User: The target is Carrier domain-containing protein, from the FCB group.

Target sequence: MATGTWEKLRMLVSKQFSIHQRHIKPDTNIYADLGADELDILNLSIRVEETFNIHIPNEKLATLRGRAEGIVALIATLSCEQRPARTLGTLNSQGK

Starting binder: PSPGERARAERNLIRILRFTFGLADRGASPSFLAKAVSFAEDFGRKHGLEEPPELAELIEIARERARAQ

A model of the two together, with the target as the first chain:
Amino acid sequence: MATGTWEKLRMLVSKQFSIHQRHIKPDTNIYADLGADELDILNLSIRVEETFNIHIPNEKLATLRGRAEGIVALIATLSCEQRPARTLGTLNSQGK
Amino acid sequence: PSPGERARAERNLIRILRFTFGLADRGASPSFLAKAVSFAEDFGRKHGLEEPPELAELIEIARERARAQ
């Protein structure tokens, strides 16, 4: 699990729900365990997009109702797929 | 904000407005509808977005429903 991604997500959840970060574990379900409503989930998705500079497609929003570790995985996947500077890290396309 | 950050904020305001119209259409409680409208107002203000006419409409809807309580 990406340590920086996890810590940032925990901070976002802690701030939004006014709970200490120590209460947020990889298996924490934001929706069921923290009493989130639909607006809270939407707000969290917005904060995640802003923090990680990604776009969460509408069909992936349900992931935010699941376990925190699943949200981290989604962030990692989207960050990789949507990396704006990906080609700058590669010297050329013939990388064989 | 950068052009990309503003475009994201504009896209997200649209998401918030569609969500909030959905609440109104489903007959959500007046207090929850008001919460969503306030969130849209604060989001637009925070990101320096012009208030779209859809938000003005939702503000009036929320007021009417609060009075009907």
């Amino acid at each position: 699990m990406a340590t920086g991604t996890w810590e940032k997500l925990r901070m976002l959840v802690s701030k939004q729900f006014s709970i200490h970060q120590r209460h947020i574990k990889p298996d924490t379900n934001i929706y069921a365990d923290l009493g989130a409503d639909e607006l809270d989930i939407l707000n969290l998705s917005i904060r995640v997009e802003e923090t990680f500079n990604i776009h969460i497609p509408n069909e992936k929003l349900a992931t935010l109702r699941g376990r925190a570790e699943g949200i981290v995985a989604l962030i990692a996947t989207l960050s990789c797929e949507q990396r704006p500077a990906r080609t700058l890290g590669t010297l050329n396309s013939q990388g064989k | 904000p950068s052009p990309g950050e503003r475009a994201r904020a504009e896209r997200n305001l649209i998401r918030i407005l569609r969500f909030t119209f959905g609440l109104a259409d489903r007959g959500a409680s007046p207090s929850f509808l008001a919460k969503a409208v306030s969130f849209a107002e604060d989001f637009g203000r925070k990101h320096g977005l012009e208030e779209p006419p859809e938000l003005a409409e939702l503000i009036e809807i929320a007021r009417e429903r609060a009075r009907a309580q």

Reply: All structures and binding changes discussed here are computational predictions, not measurements.

User: In the binder's first helix, Arg15 forms a salt bridge with target Glu49, and Ile16 rests against target Ile46. Does the R15M/I16S variant bind less or more avidly than the starting design, our reference?

Reply: Much less avidly, by prediction. No reliable binding arrangement emerges. Losing a charge pair and a hydrophobic contact together probably hurts, though their shares cannot be separated.

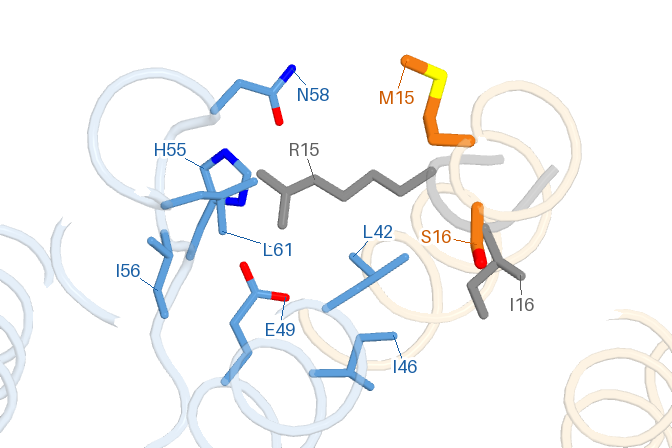
R15M/I16S overlaid on the reference pose near target Ile46 and Glu49, with old side chains gray, new ones orange and target residues blue. Each close-up shows one of several predicted models, with close polar atoms joined by dashes; only those that persist from model to model count as bonds in the text.

User: Binder Arg8 hydrogen-bonds to target Asn53, Leu23 grazes target Glu38, and Phe32, in the second helix, lies against target Asp37 and Leu39. Would you expect R8D/L23Y/F32L to destabilise the complex?

Reply: Yes, it is likely strongly destabilised, and the binder cannot be placed with confidence. Aspartate may be unwelcome near this acidic target surface, but any of the mutations could contribute.

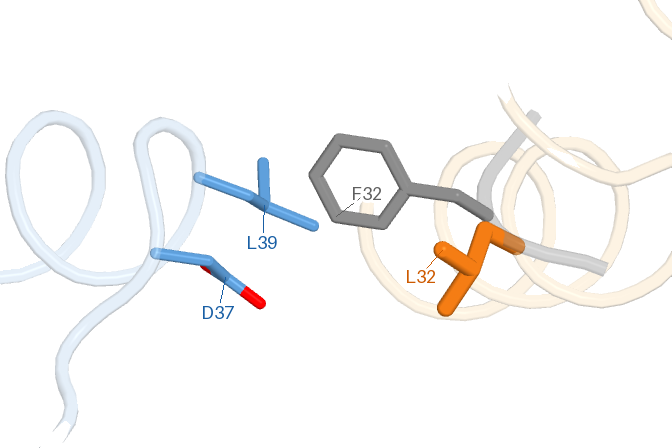
F32L overlaid on the reference pose beside target Asp37 and Leu39.

User: Binder Arg26 pairs with target Glu38, while Ala36 and His47 only brush target Leu39 and Glu50, respectively. Is binding worse or better with R26I/A36P/H47A?

Reply: Far worse in the prediction, with no dependable pose. Isoleucine cannot keep the salt bridge, and proline, lacking a backbone amide hydrogen, may disrupt the second helix.

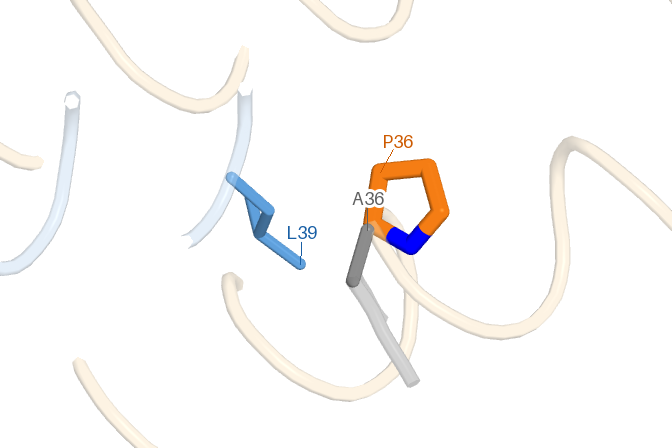
A36P beside target Leu39.

User: R8L/R15S replaces the binder arginines that reach target Asn53 and Glu49. Which binds more tightly, this variant or the reference?

Reply: The reference does, by a wide predicted margin. The variant's placement is uncertain, plausibly because neither leucine nor serine offers arginine's long reach and positive charge.

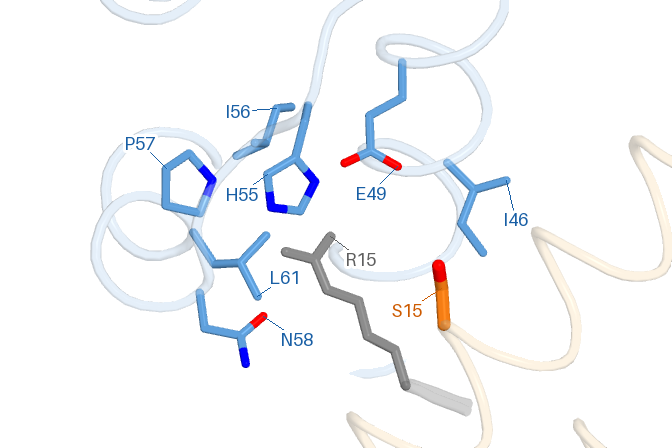
R15S with target Glu49, Ile56 and Leu61.

User: Binder Asn12 sits against target Ile46, a helical turn from Arg15 and its bridge to target Glu49. After N12F/R15L, does the binder attach better than before?

Reply: No, it is predicted to attach far less well, without a clear docking position. Leucine cannot pair with glutamate, and phenylalanine may be too bulky here despite its hydrophobic neighbour.

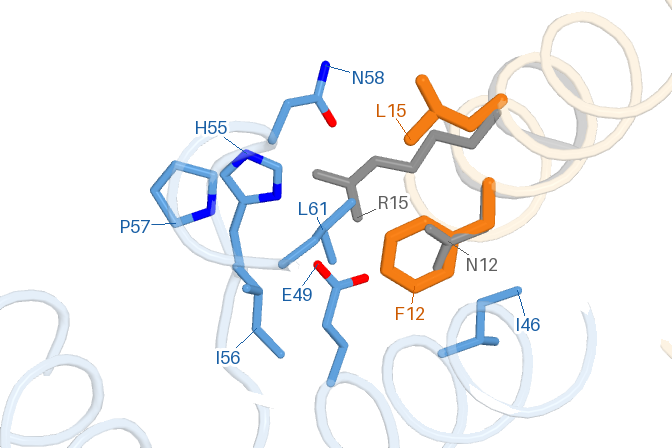
N12F/R15L overlaid on the reference pose near target Ile46 and Glu49.

User: R15N/A36Y changes the same bridging arginine and the binder alanine that skims target Leu39. Is it an upgrade over the reference?

Reply: No, it's a large predicted downgrade, leaving no trustworthy interface. Asparagine is short and neutral, and tyrosine may crowd the space alanine occupies. The recurring losses suggest Arg15 matters, although none of these variants changes it alone.

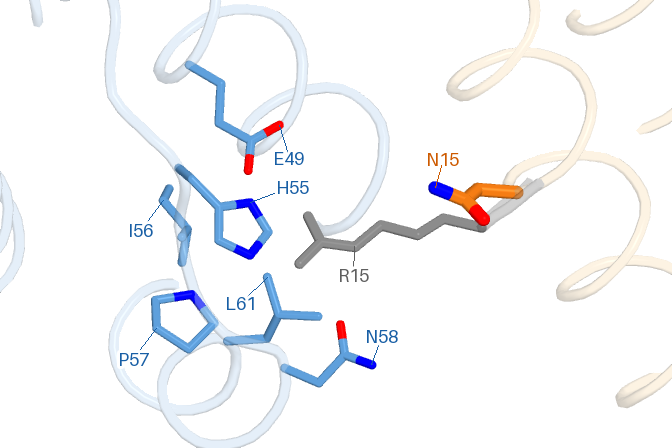
R15N with target Glu49, Ile56 and Leu61.

User: Binder Phe39 covers target Leu39, Asn43 and Ile46. R15P/F32Y/F39L replaces it, along with the arginine at target Glu49 and the ring at target Asp37 and Leu39. Does this variant bind less or more avidly?

Reply: Much less avidly, according to the model, which finds no convincing pose. Proline removes the salt bridge and may distort the first helix, while leucine offers less packing surface than phenylalanine.

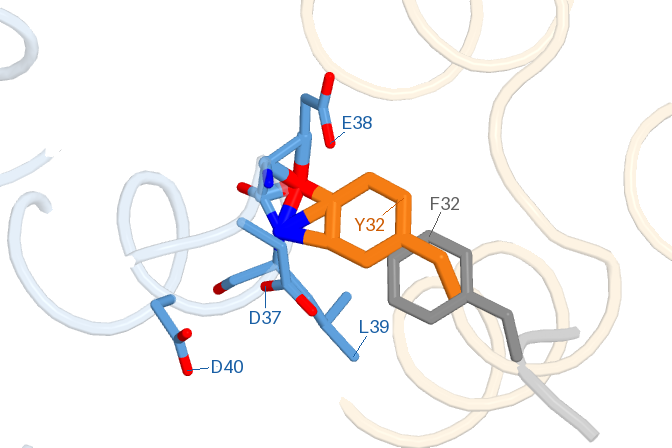
F32Y beside target Asp37, Glu38, Leu39 and Asp40.

User: Binder Phe19 nestles against target Glu38, Leu39 and Leu42, and Phe32 against target Asp37 and Leu39. Would you expect F19M/F32N to destabilise the complex?

Reply: No, stability likely stays about the same, so the reference is kept. Met19 touches the same target residues, suggesting that a flexible hydrophobic side chain can stand in for the ring. Asn32 makes no lasting contact, while binder Arg15 gains packing against target Leu42. Phe32 thus looks dispensable, at least in this combination.

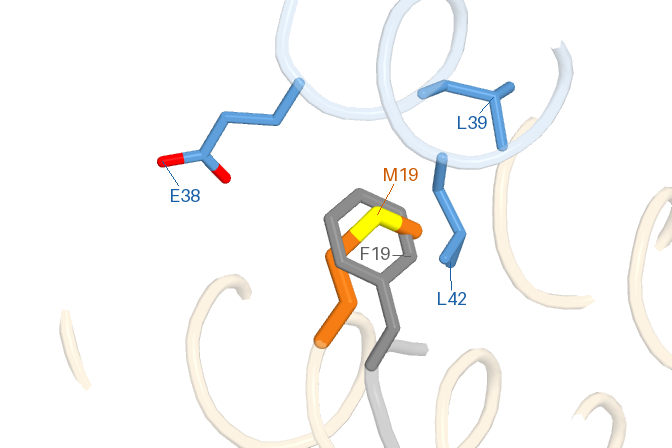
F19M with target Glu38, Leu39 and Leu42.

User: Binder Asn12 touches target Ile46, whereas Asp42, in the second helix, has no consistent target partner. Is binding worse or better with N12Q/D42N?

Reply: Far better, as predicted, and this variant becomes the reference. Gln12 keeps the Ile46 contact and adds a hydrogen bond to target Glu49, probably because its extra methylene lets the amide reach. Binder Arg15 also settles against target Leu42. Asn42 still has no regular partner, but removing a negative charge could help against an acidic surface, so neither mutation earns sole credit.

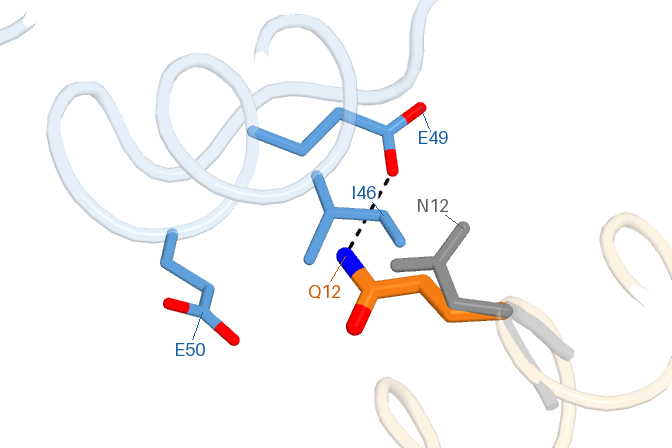
N12Q with target Ile46, Glu49 and Glu50.

User: In this reference, binder Arg8 leans on target Glu50 and hydrogen-bonds to target Asn53, while Ser38 makes no persistent contact. Which binds more tightly, R8Q/S38T or the reference?

Reply: The reference does, in the model. Gln8 only grazes target Glu49 and Glu50, and Thr38 stays off the interface. The lost arginine contacts may matter here, or the branched threonine may suit the helix poorly.

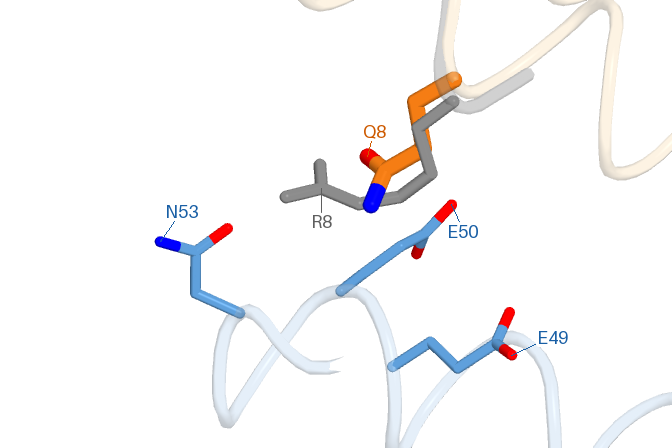
R8Q near target Glu49, Glu50 and Asn53.

User: Binder Gln12 engages target Ile46 and Glu49, and Arg26 bridges to target Glu38. After Q12G/R26Q, does the binder attach better?

Reply: No, it is expected to attach far less well. Gly12 loses the hydrogen bond and hardly reaches target Ile46, Gln26 has no stable contact, and binder Phe39 also loses its packing against Ile46. Removing polar links at both ends of the patch may loosen the hydrophobic middle.

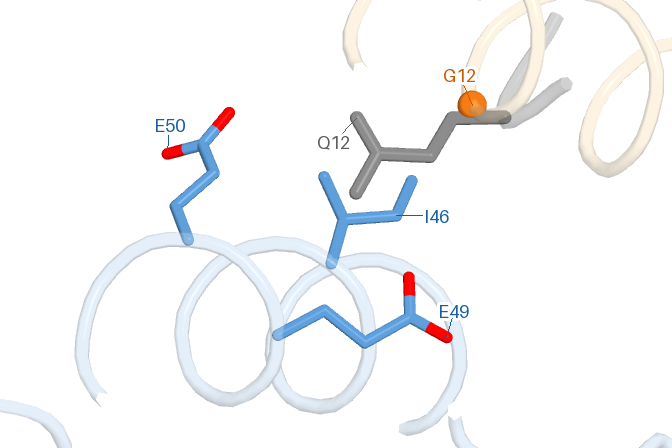
Q12G near target Ile46, Glu49 and Glu50.

User: Binder Arg8 meets target Glu50 and Asn53, Leu23 brushes target Glu38, and Phe32 now spans target Asp37, Glu38 and Leu39. Is R8N/L23F/F32V an upgrade?

Reply: No, it's a steep predicted downgrade, with no reliable pose to explain it. Since Phe32 can be replaced without loss in another combination, its missing ring is an incomplete explanation. Extra bulk at position 23 or valine's weak helix preference may contribute.

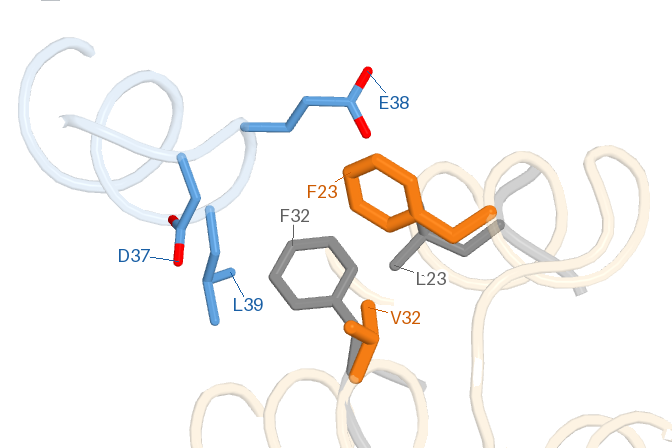
L23F/F32V overlaid on the reference pose beside target Asp37, Glu38 and Leu39.

User: Binder Lys35 forms a salt bridge with target Asp37 and lies along target Leu39. Would you expect R8Q/K35L, which also replaces the arginine at target Glu50 and Asn53, to destabilise the complex?

Reply: Yes, likely severely, and the binder's position becomes uncertain. Leucine can mimic lysine's hydrocarbon stem but not its charged tip. The loss is larger than with R8Q/S38T, which points tentatively to Lys35.

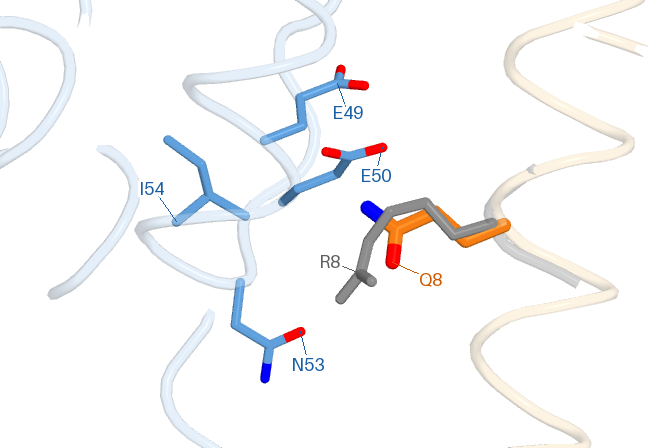
R8Q overlaid on the reference pose near target Glu50 and Asn53.

User: Binder Gln12 touches target Ile46 and hydrogen-bonds to target Glu49, while Ile16 fits against target Leu42 and Ile46. Is binding worse or better with Q12E/I16Y?

Reply: Far worse by prediction, with no well-defined complex. Glutamate would put a negative charge beside target Glu49 in place of a hydrogen-bond donor, and tyrosine may overfill isoleucine's space.

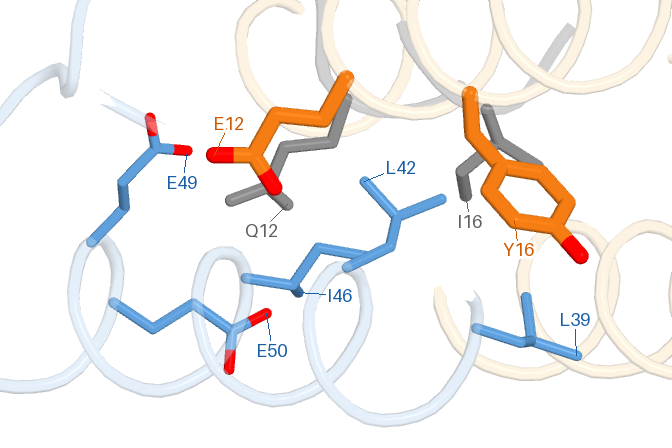
Q12E/I16Y overlaid on the reference pose near target Leu42, Ile46 and Glu49.

User: Binder Phe39 contacts target Leu39, Asn43 and Ile46, Phe43 also meets that isoleucine, and Lys46 lies near the similarly charged target Arg47. Which binds more tightly, F39V/F43M/K46F or the reference?

Reply: The reference does, by a large computed margin. The variant has no credible docked arrangement. Any relief of charge repulsion is probably outweighed by losing both rings around target Ile46.

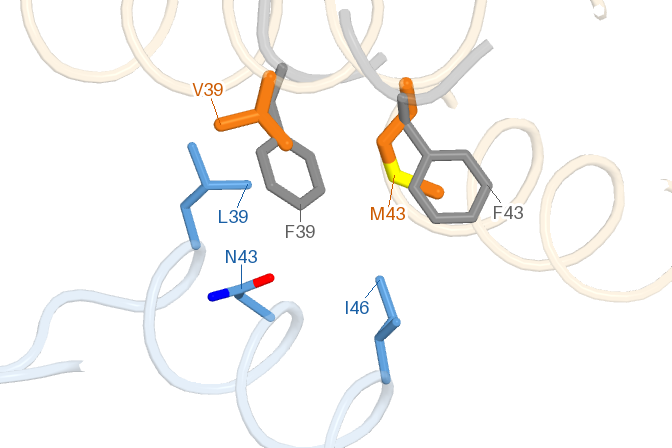
F39V/F43M overlaid on the reference pose near target Leu39, Asn43 and Ile46.

User: Binder Arg8 contacts target Glu50 and Asn53, while the binder's helical Gly44 and its own loop residue Glu50 have no regular target partners. Is R8Q/G44V/E50P an upgrade?

Reply: Yes, it's a predicted upgrade and becomes the reference. Gln8 only brushes target Glu49, Glu50 and Ile54, and Val44 and Pro50 make no lasting contacts, so the interface does not explain the gain. Because R8Q also appears in variants predicted to bind worse, its companions may be responsible, perhaps by stiffening the binder or removing negative charge.

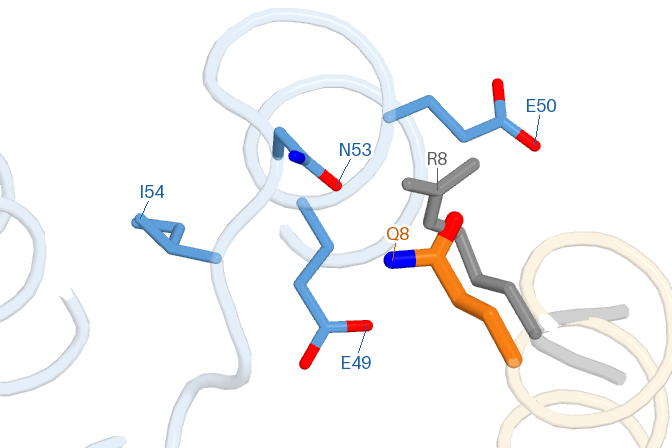
R8Q near target Glu49, Glu50, Asn53 and Ile54.

User: Which design is best overall?

Reply: The one carrying R8Q/N12Q/D42N/G44V/E50P. It is predicted to bind far better than the start, with a confidently modelled interface.

Final binder: PSPGERAQAERQLIRILRFTFGLADRGASPSFLAKAVSFAENFVRKHGLPEPPELAELIEIARERARAQ

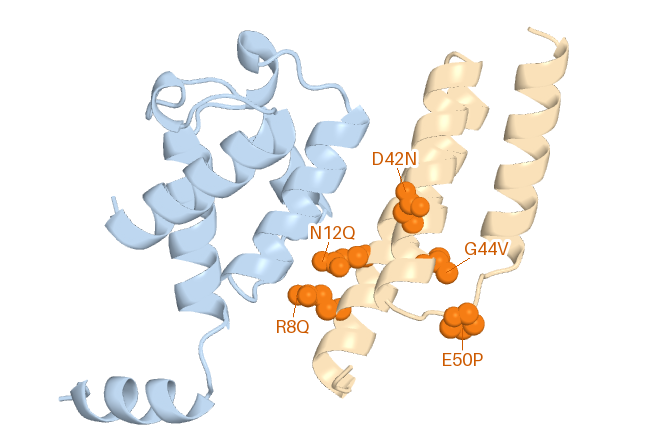
The whole final complex, with the target pale blue, the binder pale orange and side chains that differ from the start as orange spheres.

User: What does this target want from a binder?

Reply: The predictions favour hydrophobic cover over target Leu39, Leu42 and Ile46, supplied by binder Ile16, Phe19, Phe39 and Phe43. Methionine at binder position 19 appears acceptable together with asparagine at 32, and position 8 need not be arginine.

Around that core, they favour long polar or positive side chains facing the target's acids. Binder Gln12 and Arg15 share target Glu49, Arg26 pairs with target Glu38, and Lys35 with target Asp37. In the final design, Arg15 also lies against target Leu42 and Leu61 and hydrogen-bonds to the backbone of target Ile56.

They disfavour removing those salt bridges, shrinking or crowding the core, placing acidic side chains near target Glu49 and Glu50, and putting proline inside the binder's helices. Each preference is an inference from mutations made in combination.